# Mutations in a minibinder against galactoside O-acetyltransferase

Target, galactoside O-acetyltransferase: MHTLRIIFKKIIKMIAPSFPMNKLRILLLRLCGYNIGDKVYIGERIMIIDELSDKNNLFIGDRVAIAPCVILITSSQPNFSKLRECNKVENGPIQIKNDAWIGAGSIIFPNVTVGEGAIVGAGSVVKKDVAPYTVVVGVPAKKVSEVVMT

Starting minibinder: MSLEEKIKKLKKNPKGKERMKEAGVAMQVAKGFLLENEKHPTKEEFIKFFKENYPEVAKKYSEEELKDMYQYYLHMQFYGADAAMDKILS

Backbone model:
């Protein structure tokens, strides 16, 4: 049963980013086992880098917007040699809390929580948690502002 | 100039700080449009949506300022952090 799920996930992950309709992209990503809330926009060409056997590794809250070409990395393991065993590999879930917005071409690292209402500017590399209602930009991403609600 | 230096310049510049606040507002407005319409707004759609859905906030800005806010949104969302800081600091 796990082997069929892994093959199914691989196929769906290859297909979902290319669909032009947001609702279908999200449906397909949910079928991969990712936890995605309501009223979400996920842009085209999203790339999720994980192990196909991973479960409960991506949580996207309600009213999240993810712009095109975003990369979400939950596992960065090298695929060969005993160097994999000698080097500590970064693994862990990504959580994008309610109302967050991820700018185009951004990269989110393993074990990162993007806080509620946070904004990640385009092209950012996010290696650490983003506090709620803050704006972060850059490589690596750094706080530049608070989010103003008025 | 490095991004860290641009951020320090932003924090010392009252006009830069105000434009960064405007960029944050612009992002929230554009996000509202995106989530409702499942497409990114054009300039005209952004301004119309802003005035229709946030009229008390929108009236604080001139038409020229609203156009600038759309540019801040584009830079923040698509063009990249360095370009966004350059635009805001200009």
């Amino acid at each position: 049963m796990h082997t069929l799920r892994i093959i199914f996930k691989k196929i769906i992950k290859m297909i979902a980013p290319s669909f032009p309709m947001n609702k279908l992209r999200i449906l397909l990503l949910r079928l991969c086992g990712y936890n995605i809330g309501d009223k979400v926009y996920i842009g085209e060409r999203i790339m999720i880098i994980d192990e196909l056997s991973d479960k409960n590794n991506l949580f996207i809250g309600d009213r999240v917007a993810i712009a095109p070409c975003v990369i979400l990395i939950t596992s960065s393991q090298p695929n060969f040699s005993k160097l994999r065993e000698c080097n500590k590999v970064e693994n862990g879930p990504i959580q994008i809390k309610n109302d967050a917005w991820i700018g185009a071409g951004s990269i989110i690292f393993p074990n990162v929580t993007v806080g509620e209402g946070a904004i990640v500017g385009a092209g950012s590399v996010v290696k650490k948690d983003v506090a709620p209602y803050t704006v972060v930009v850059g490589v690596p991403a750094k706080k530049v502002s608070e989010v103003v609600m008025t | 100039m490095s991004l860290e230096e641009k951020i320090k310049k932003l924090k010392k510049n009252p006009k830069g700080k105000e434009r960064m606040k405007e960029a944050g507002v612009a992002m929230q407005v554009a996000k509202g449009f995106l989530l409702e319409n499942e497409k990114h707004p054009t300039k005209e759609e952004f301004i119309k949506f802003f005035k229709e859905n946030y009229p008390e906030v929108a009236k604080k800005y001139s038409e020229e300022e609203l156009k600038d806010m759309y540019q801040y949104y584009l830079h923040m969302q698509f063009y990249g952090a360095d370009a966004a800081m350059d635009k805001i600091l200009s």

All structures and binding effects described here were predicted by computation, and none was measured experimentally.

## E4K + M27R

The starting design served as the first reference. Its E4 formed a salt bridge with target K142, and its M27 lay against target W101 and I119. With E4K + M27R, predicted affinity decreased sharply, and no reliable binding pose emerged. Charge repulsion at K142 or a charge placed on a hydrophobic patch could each be responsible.

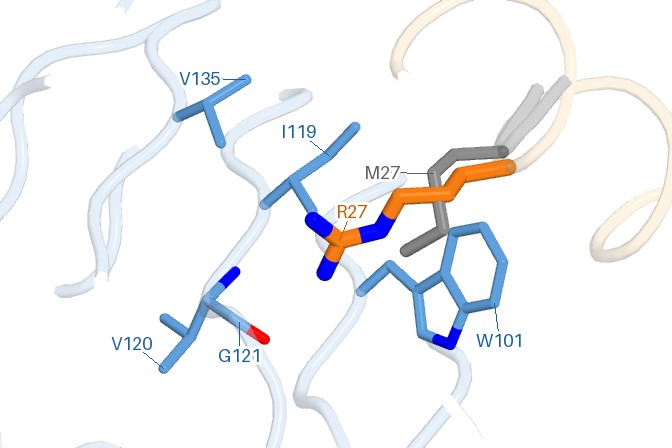
M27R beside target W101 and I119, with the old side chain gray, the new one orange and target residues blue. These views use one predicted model apiece and draw its polar contacts as dashes; the description keeps to bonds found in a majority of the models.

## F78W

F78W enlarged an aromatic binder residue that rested on target A104. Predicted affinity increased, and this variant became the reference. The tryptophan kept that contact and also reached target P68, suggesting that the larger ring covered more nonpolar surface. Elsewhere, binder E38 gained a salt bridge with target K23.

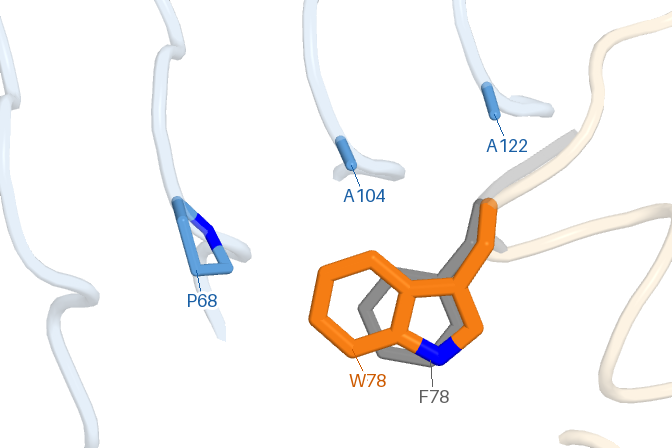
F78W with target P68, A104 and A122.

## K21T + M27R

Binder K21 only grazed target S145, whereas M27 still lay against target W101 and I119. Predicted affinity was much lower for K21T + M27R, which could not be placed reliably. As the mutation shared with the first variant, M27R was the likelier cause, its charge being ill suited to those hydrophobic neighbors.

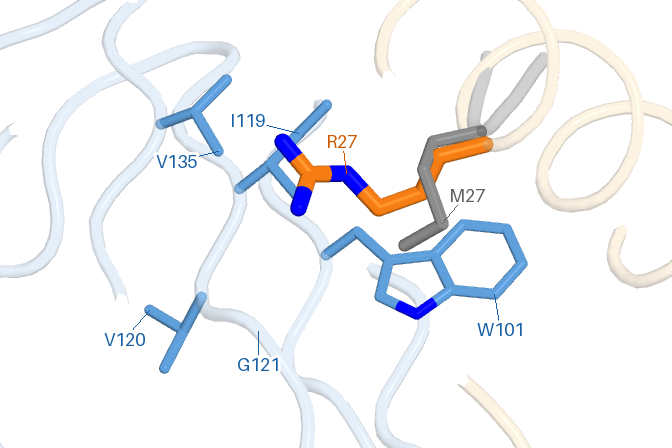
M27R laid onto the earlier design's pose, near target W101 and I119.

## K31R + A81P

Binder K31 touched target A65 and W101 and hydrogen-bonded to the D99 backbone. Binder A81 touched target V137 and shared a backbone hydrogen bond with A122. With K31R + A81P, predicted affinity was higher, and both mutations were carried forward.

The arginine kept the lysine's contacts, adding a salt bridge with target D99 and a hydrogen bond to the target R63 backbone. Proline, which has no amide hydrogen, lost the backbone bond but fitted against target G123, V137 and G138. The gain may have come from arginine's broader bonding, proline's packing or both.

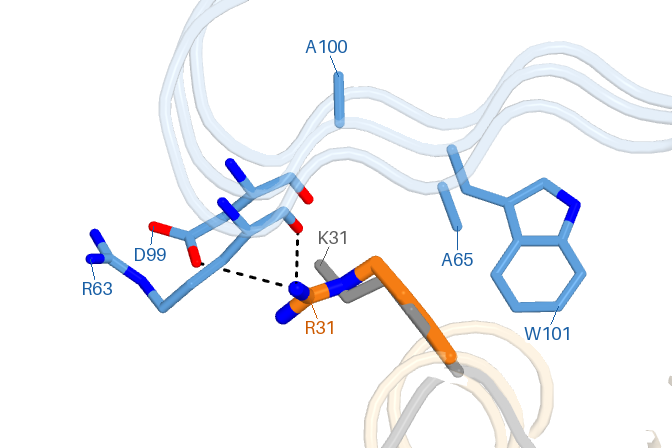
K31R with target R63, A65, D99 and W101.

## R31F + G80R

R31F + G80R replaced the arginine bonded to target R63 and D99, along with a loop glycine that brushed target A122. Predicted affinity decreased steeply, leaving no dependable pose. Phenylalanine cannot reproduce arginine's polar bonds, and a long side chain may also have crowded the binder's loop.

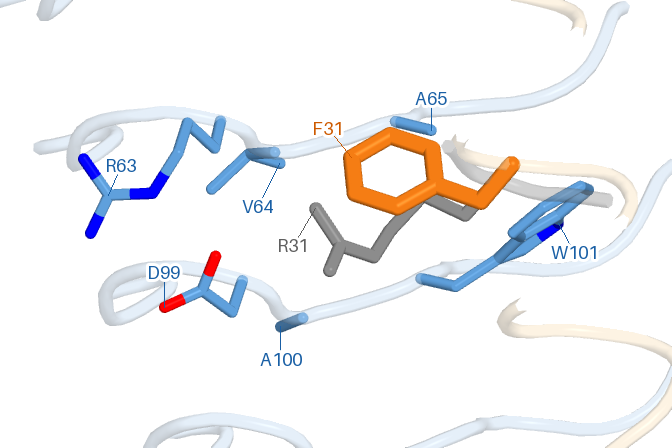
R31F with target R63, D99 and W101.

## K21H + V25M + M85V

Before these mutations, binder K21 lightly touched target S145 and E146, binder V25 sat against target M149, and binder M85 grazed target V137. The variant had lower predicted affinity. Its H21 nevertheless hydrogen-bonded to the backbone of target E146 and V148, and its M25 still met M149. Binder V85 made no lasting contact, and binder Q28 lost its hydrogen bond to the target D99 backbone, losses that perhaps outweighed the new bonds.

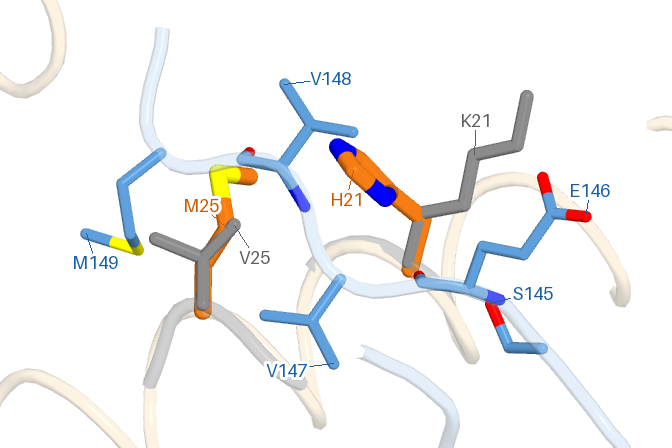
K21H and V25M along target S145 to M149.

## Y79S

Y79S shortened a binder tyrosine that had no persistent target contact. Predicted affinity decreased. The serine only skimmed target A122, while binder K11 lost a hydrogen bond to the target K143 backbone. The local contacts did not explain the result, although the tyrosine may have supported the binder's fold.

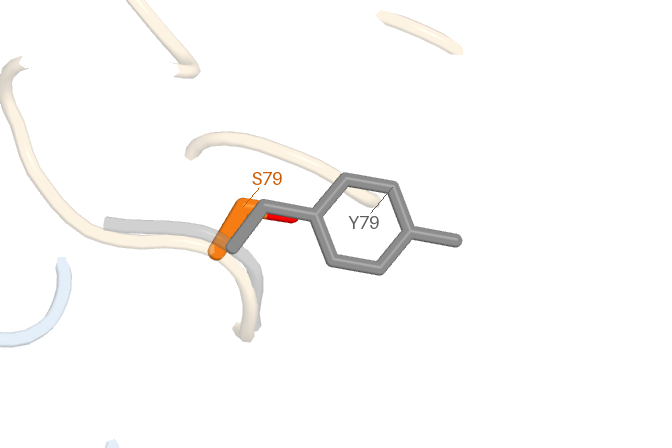
Y79S, with no target residue close enough to be drawn.

## L34R + E38K

Binder L34 lay against target Y41 and W101, while binder E38 touched Y41, hydrogen-bonded to target N22 and paired with target K23. Predicted affinity was far lower after L34R + E38K, and no trustworthy pose remained. Plausibly, the arginine disrupted packing on the aromatic rings and the lysine repelled K23.

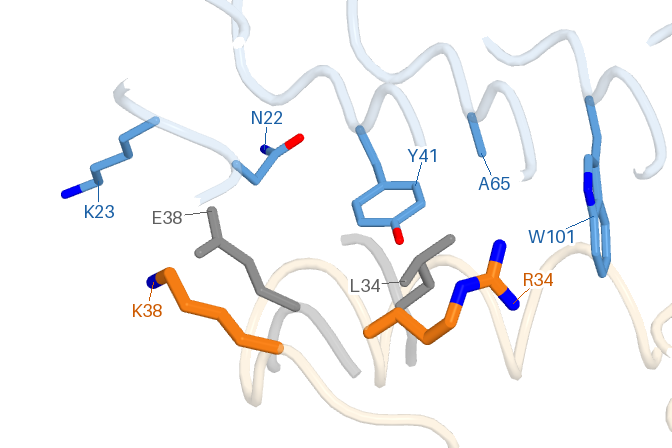
L34R and E38K with target N22, K23, Y41 and W101.

## R31Q + L35F + H40L

This variant altered binder R31, the salt-bridge partner of target D99; binder L35, which touched target V40, Y41, R63 and A65; and binder H40, which had no stable contact. A large decrease in predicted affinity followed.

Binder F35 additionally reached target K39 and V64, and binder L40 met target W101. The glutamine still bonded to the target backbone but lacked the salt bridge, and binder Q28 lost its bonds to the target D99 and G117 backbones. Extra packing apparently could not offset the weakened polar network.

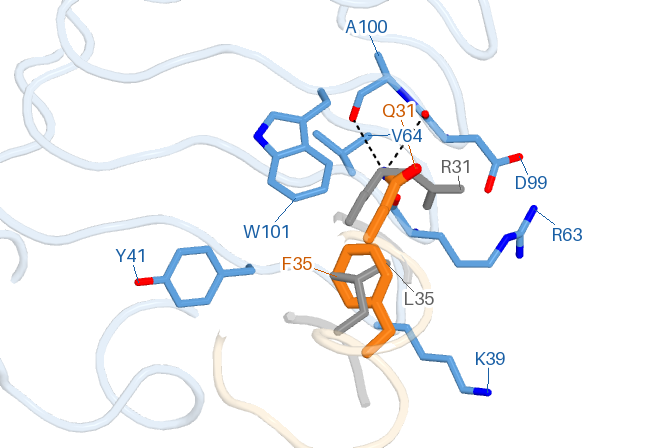
L35F and R31Q with target Y41, R63, D99 and W101.

## H40F + M76L + M85L

Binder H40 had no lasting partner on the target. Binder M76 touched target V137 and shared a backbone hydrogen bond with target A122, while binder M85 grazed V137. Predicted affinity increased with H40F + M76L + M85L, which became the reference.

The phenylalanine settled against target Y41. Binder L76 kept the backbone bond but not the V137 contact, L85 stayed marginal, and binder L10 gained contact with target V144. The new aromatic contact was a plausible source of the gain, though no variant isolated it.

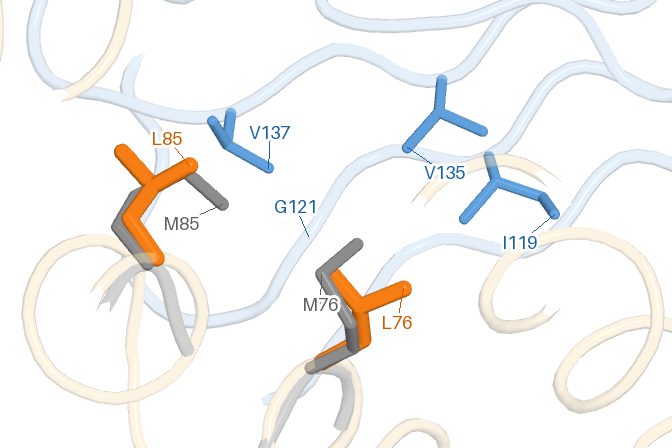
M76L and M85L near target V135 and V137.

## L35I + Q77K + L85R

In the reference, L35 touched target V40, Y41 and R63, Q77 hydrogen-bonded to target W101 and A104, and L85 brushed target V137. With L35I + Q77K + L85R, predicted affinity was much lower.

The lysine retained the backbone bond to A104 but lost the bond to W101, probably because it cannot accept a hydrogen bond from the indole. The isoleucine traded Y41 for target K39, the arginine rested on V137, and binder E38 lost hold of target N22. Any of the losses could have contributed.

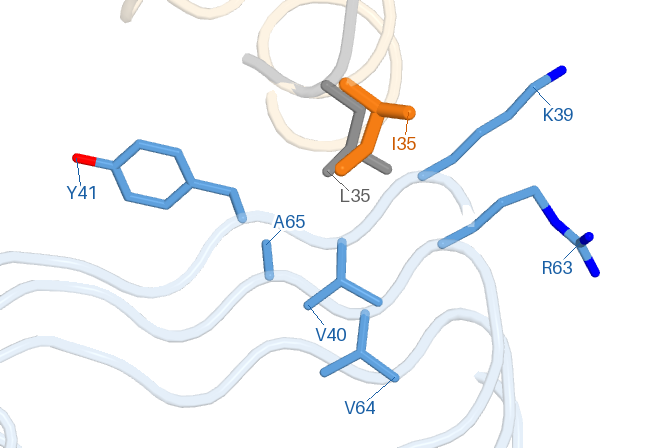
L35I with target K39, V40, Y41 and R63.

## E22Q

E22Q neutralized a binder glutamate that made no steady contact with the target. Predicted affinity was essentially unchanged, and the mutation was not kept. The glutamine also lacked a target partner, suggesting that this charge mattered little.

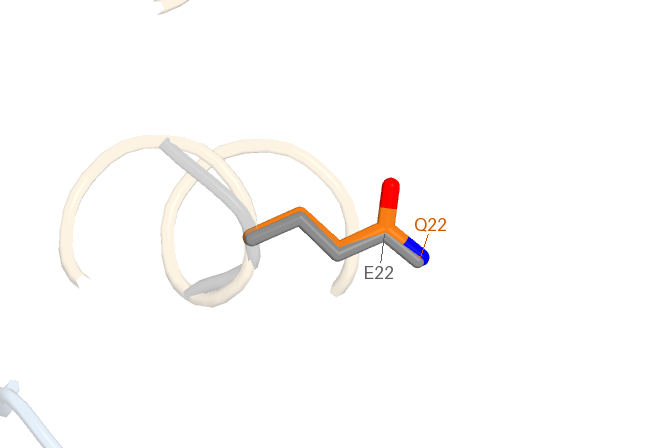
E22Q, with no target residue near enough to be shown.

## V25L + E38G

V25L + E38G changed the binder valine lying against target M149 and the glutamate bonded to target N22 and K23. Predicted affinity decreased. The leucine only grazed target V148, and the glycine held no contact. Both the lost packing and the lost polar bonds were possible causes.

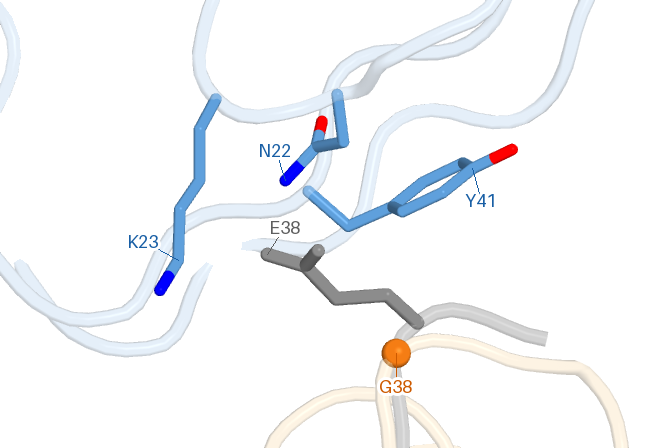
E38G with target N22, K23 and Y41.

## E4H + M20Q + V57E

Binder E4 paired with target K142, binder M20 covered target V144 and S145, and binder V57 touched target T150. The triple mutation left predicted affinity far lower. The histidine lost the salt bridge, the glutamine kept only S145, and the glutamate scarcely reached T150. Binder L10, Q28 and K60 also lost contacts, which suggested a broad loosening of the interface.

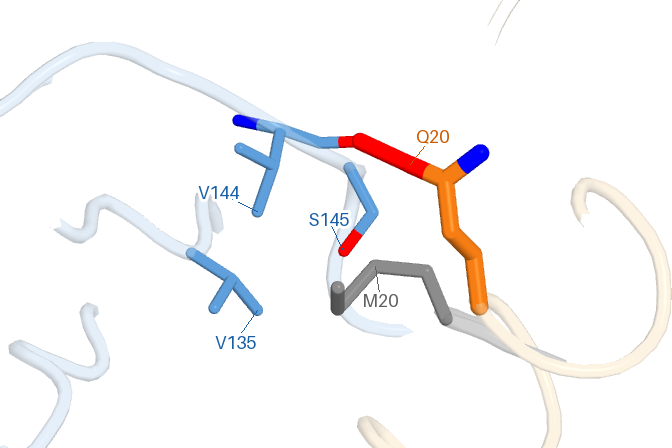
M20Q with target V135, V144 and S145.

## A30K + L34R + F40L

Binder A30 and L34 both touched target W101, while L34 and F40 met target Y41. With A30K + L34R + F40L, predicted affinity decreased greatly, and the binder had no reliable placement. As in the earlier L34R variant, long charged side chains probably suited this aromatic surface poorly, although L34R was never tested alone.

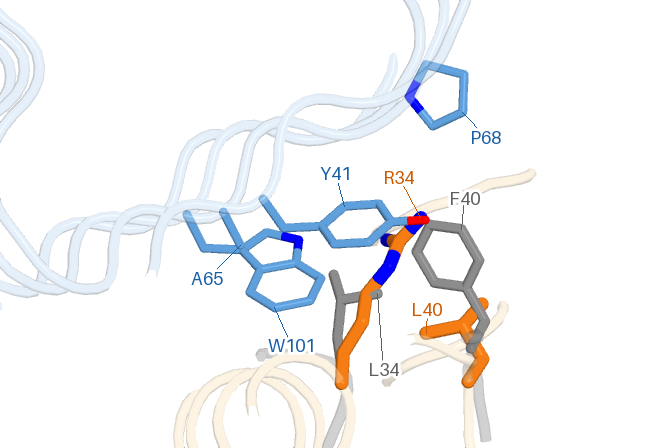
L34R and F40L with target Y41 and W101.

## I7V + R31I

I7V + R31I trimmed a binder isoleucine resting on target V144 and replaced the arginine bonded to target R63 and D99. Predicted affinity was much lower. The valine preserved its contact, but the new isoleucine touched only target W101, and binder Q28 again lost its bonds to the target backbone. R31I was therefore the more probable cause.

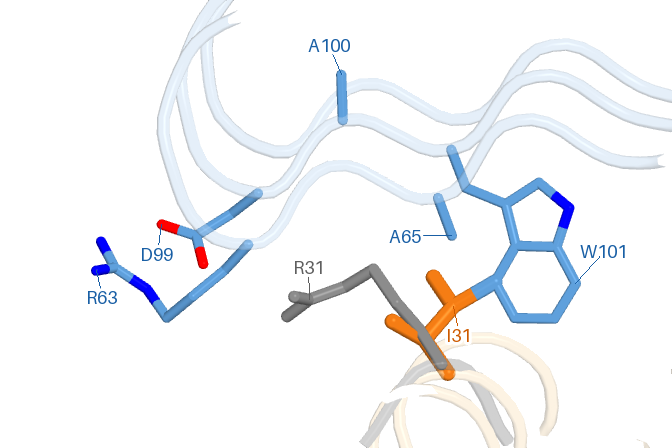
R31I with target R63, D99 and W101.

## G24I + K60H

Binder G24 lay just within reach of target I119, V135 and V147, and binder K60 hydrogen-bonded to the target T150 backbone. Predicted affinity decreased sharply with G24I + K60H. The isoleucine pressed against V135 and V147, but the histidine lost the hydrogen bond. Binder L10 and M20 also parted from target V144, and binder V25 from target M149, so the added bulk may have wedged the surfaces apart.

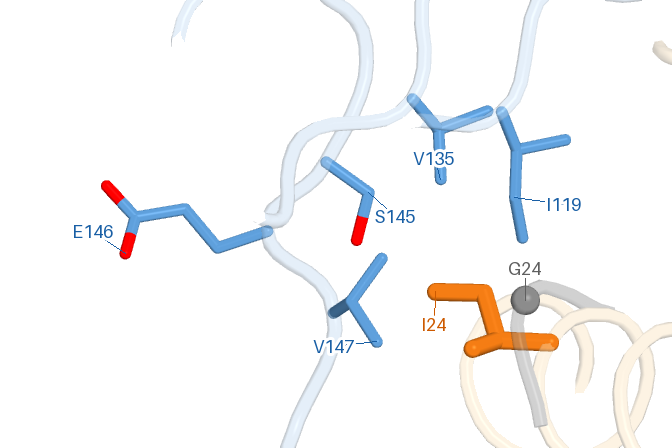
G24I with target I119, V135 and V147.

## F78W + K31R + A81P + H40F + M76L + M85L

The best design carried these six mutations, and its predicted affinity was far higher than that of the starting design. Its interface was modelled with confidence.

Final minibinder: MSLEEKIKKLKKNPKGKERMKEAGVAMQVARGFLLENEKFPTKEEFIKFFKENYPEVAKKYSEEELKDMYQYYLHLQWYGPDAALDKILS

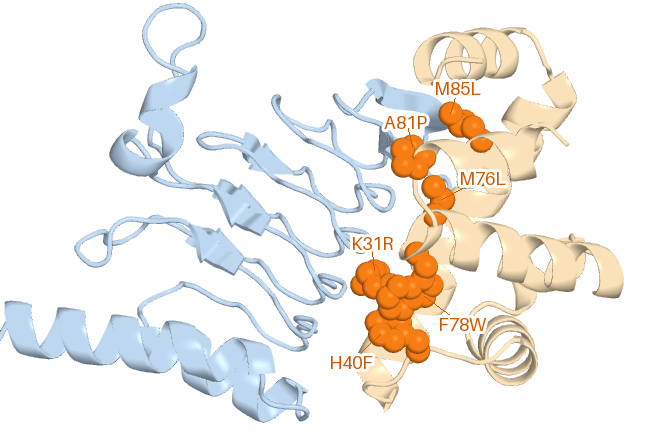
The final complex, with the target pale blue, the binder pale orange and side chains that differ from the start shown as orange spheres.

The predictions favored a binder that covered target W101 and Y41 with nonpolar side chains, here M27, A30, L34, L35 and F40. Around these, they favored specific polar partners: binder R31 for the charge and backbone of target D99, binder Q28 for the nearby backbone, binder Q77 for the W101 indole, and acidic binder E4 and E38 for target K142 and K23. Binder W78, against target P68 and A104, was the only gain traced to a single mutation. Binder P81 near target V137, and binder I7, L10 and M20 around target V144, extended the nonpolar contact.

The predictions disfavored positive charge at binder positions 27, 30, 34 and 77, neutral replacements for R31, removal of the paired acids, bulk at G24 and serine in place of Y79. Except for Y79S, these cautions were inferred from combined mutations. Added contacts did not by themselves raise predicted affinity when established hydrogen bonds and salt bridges were lost.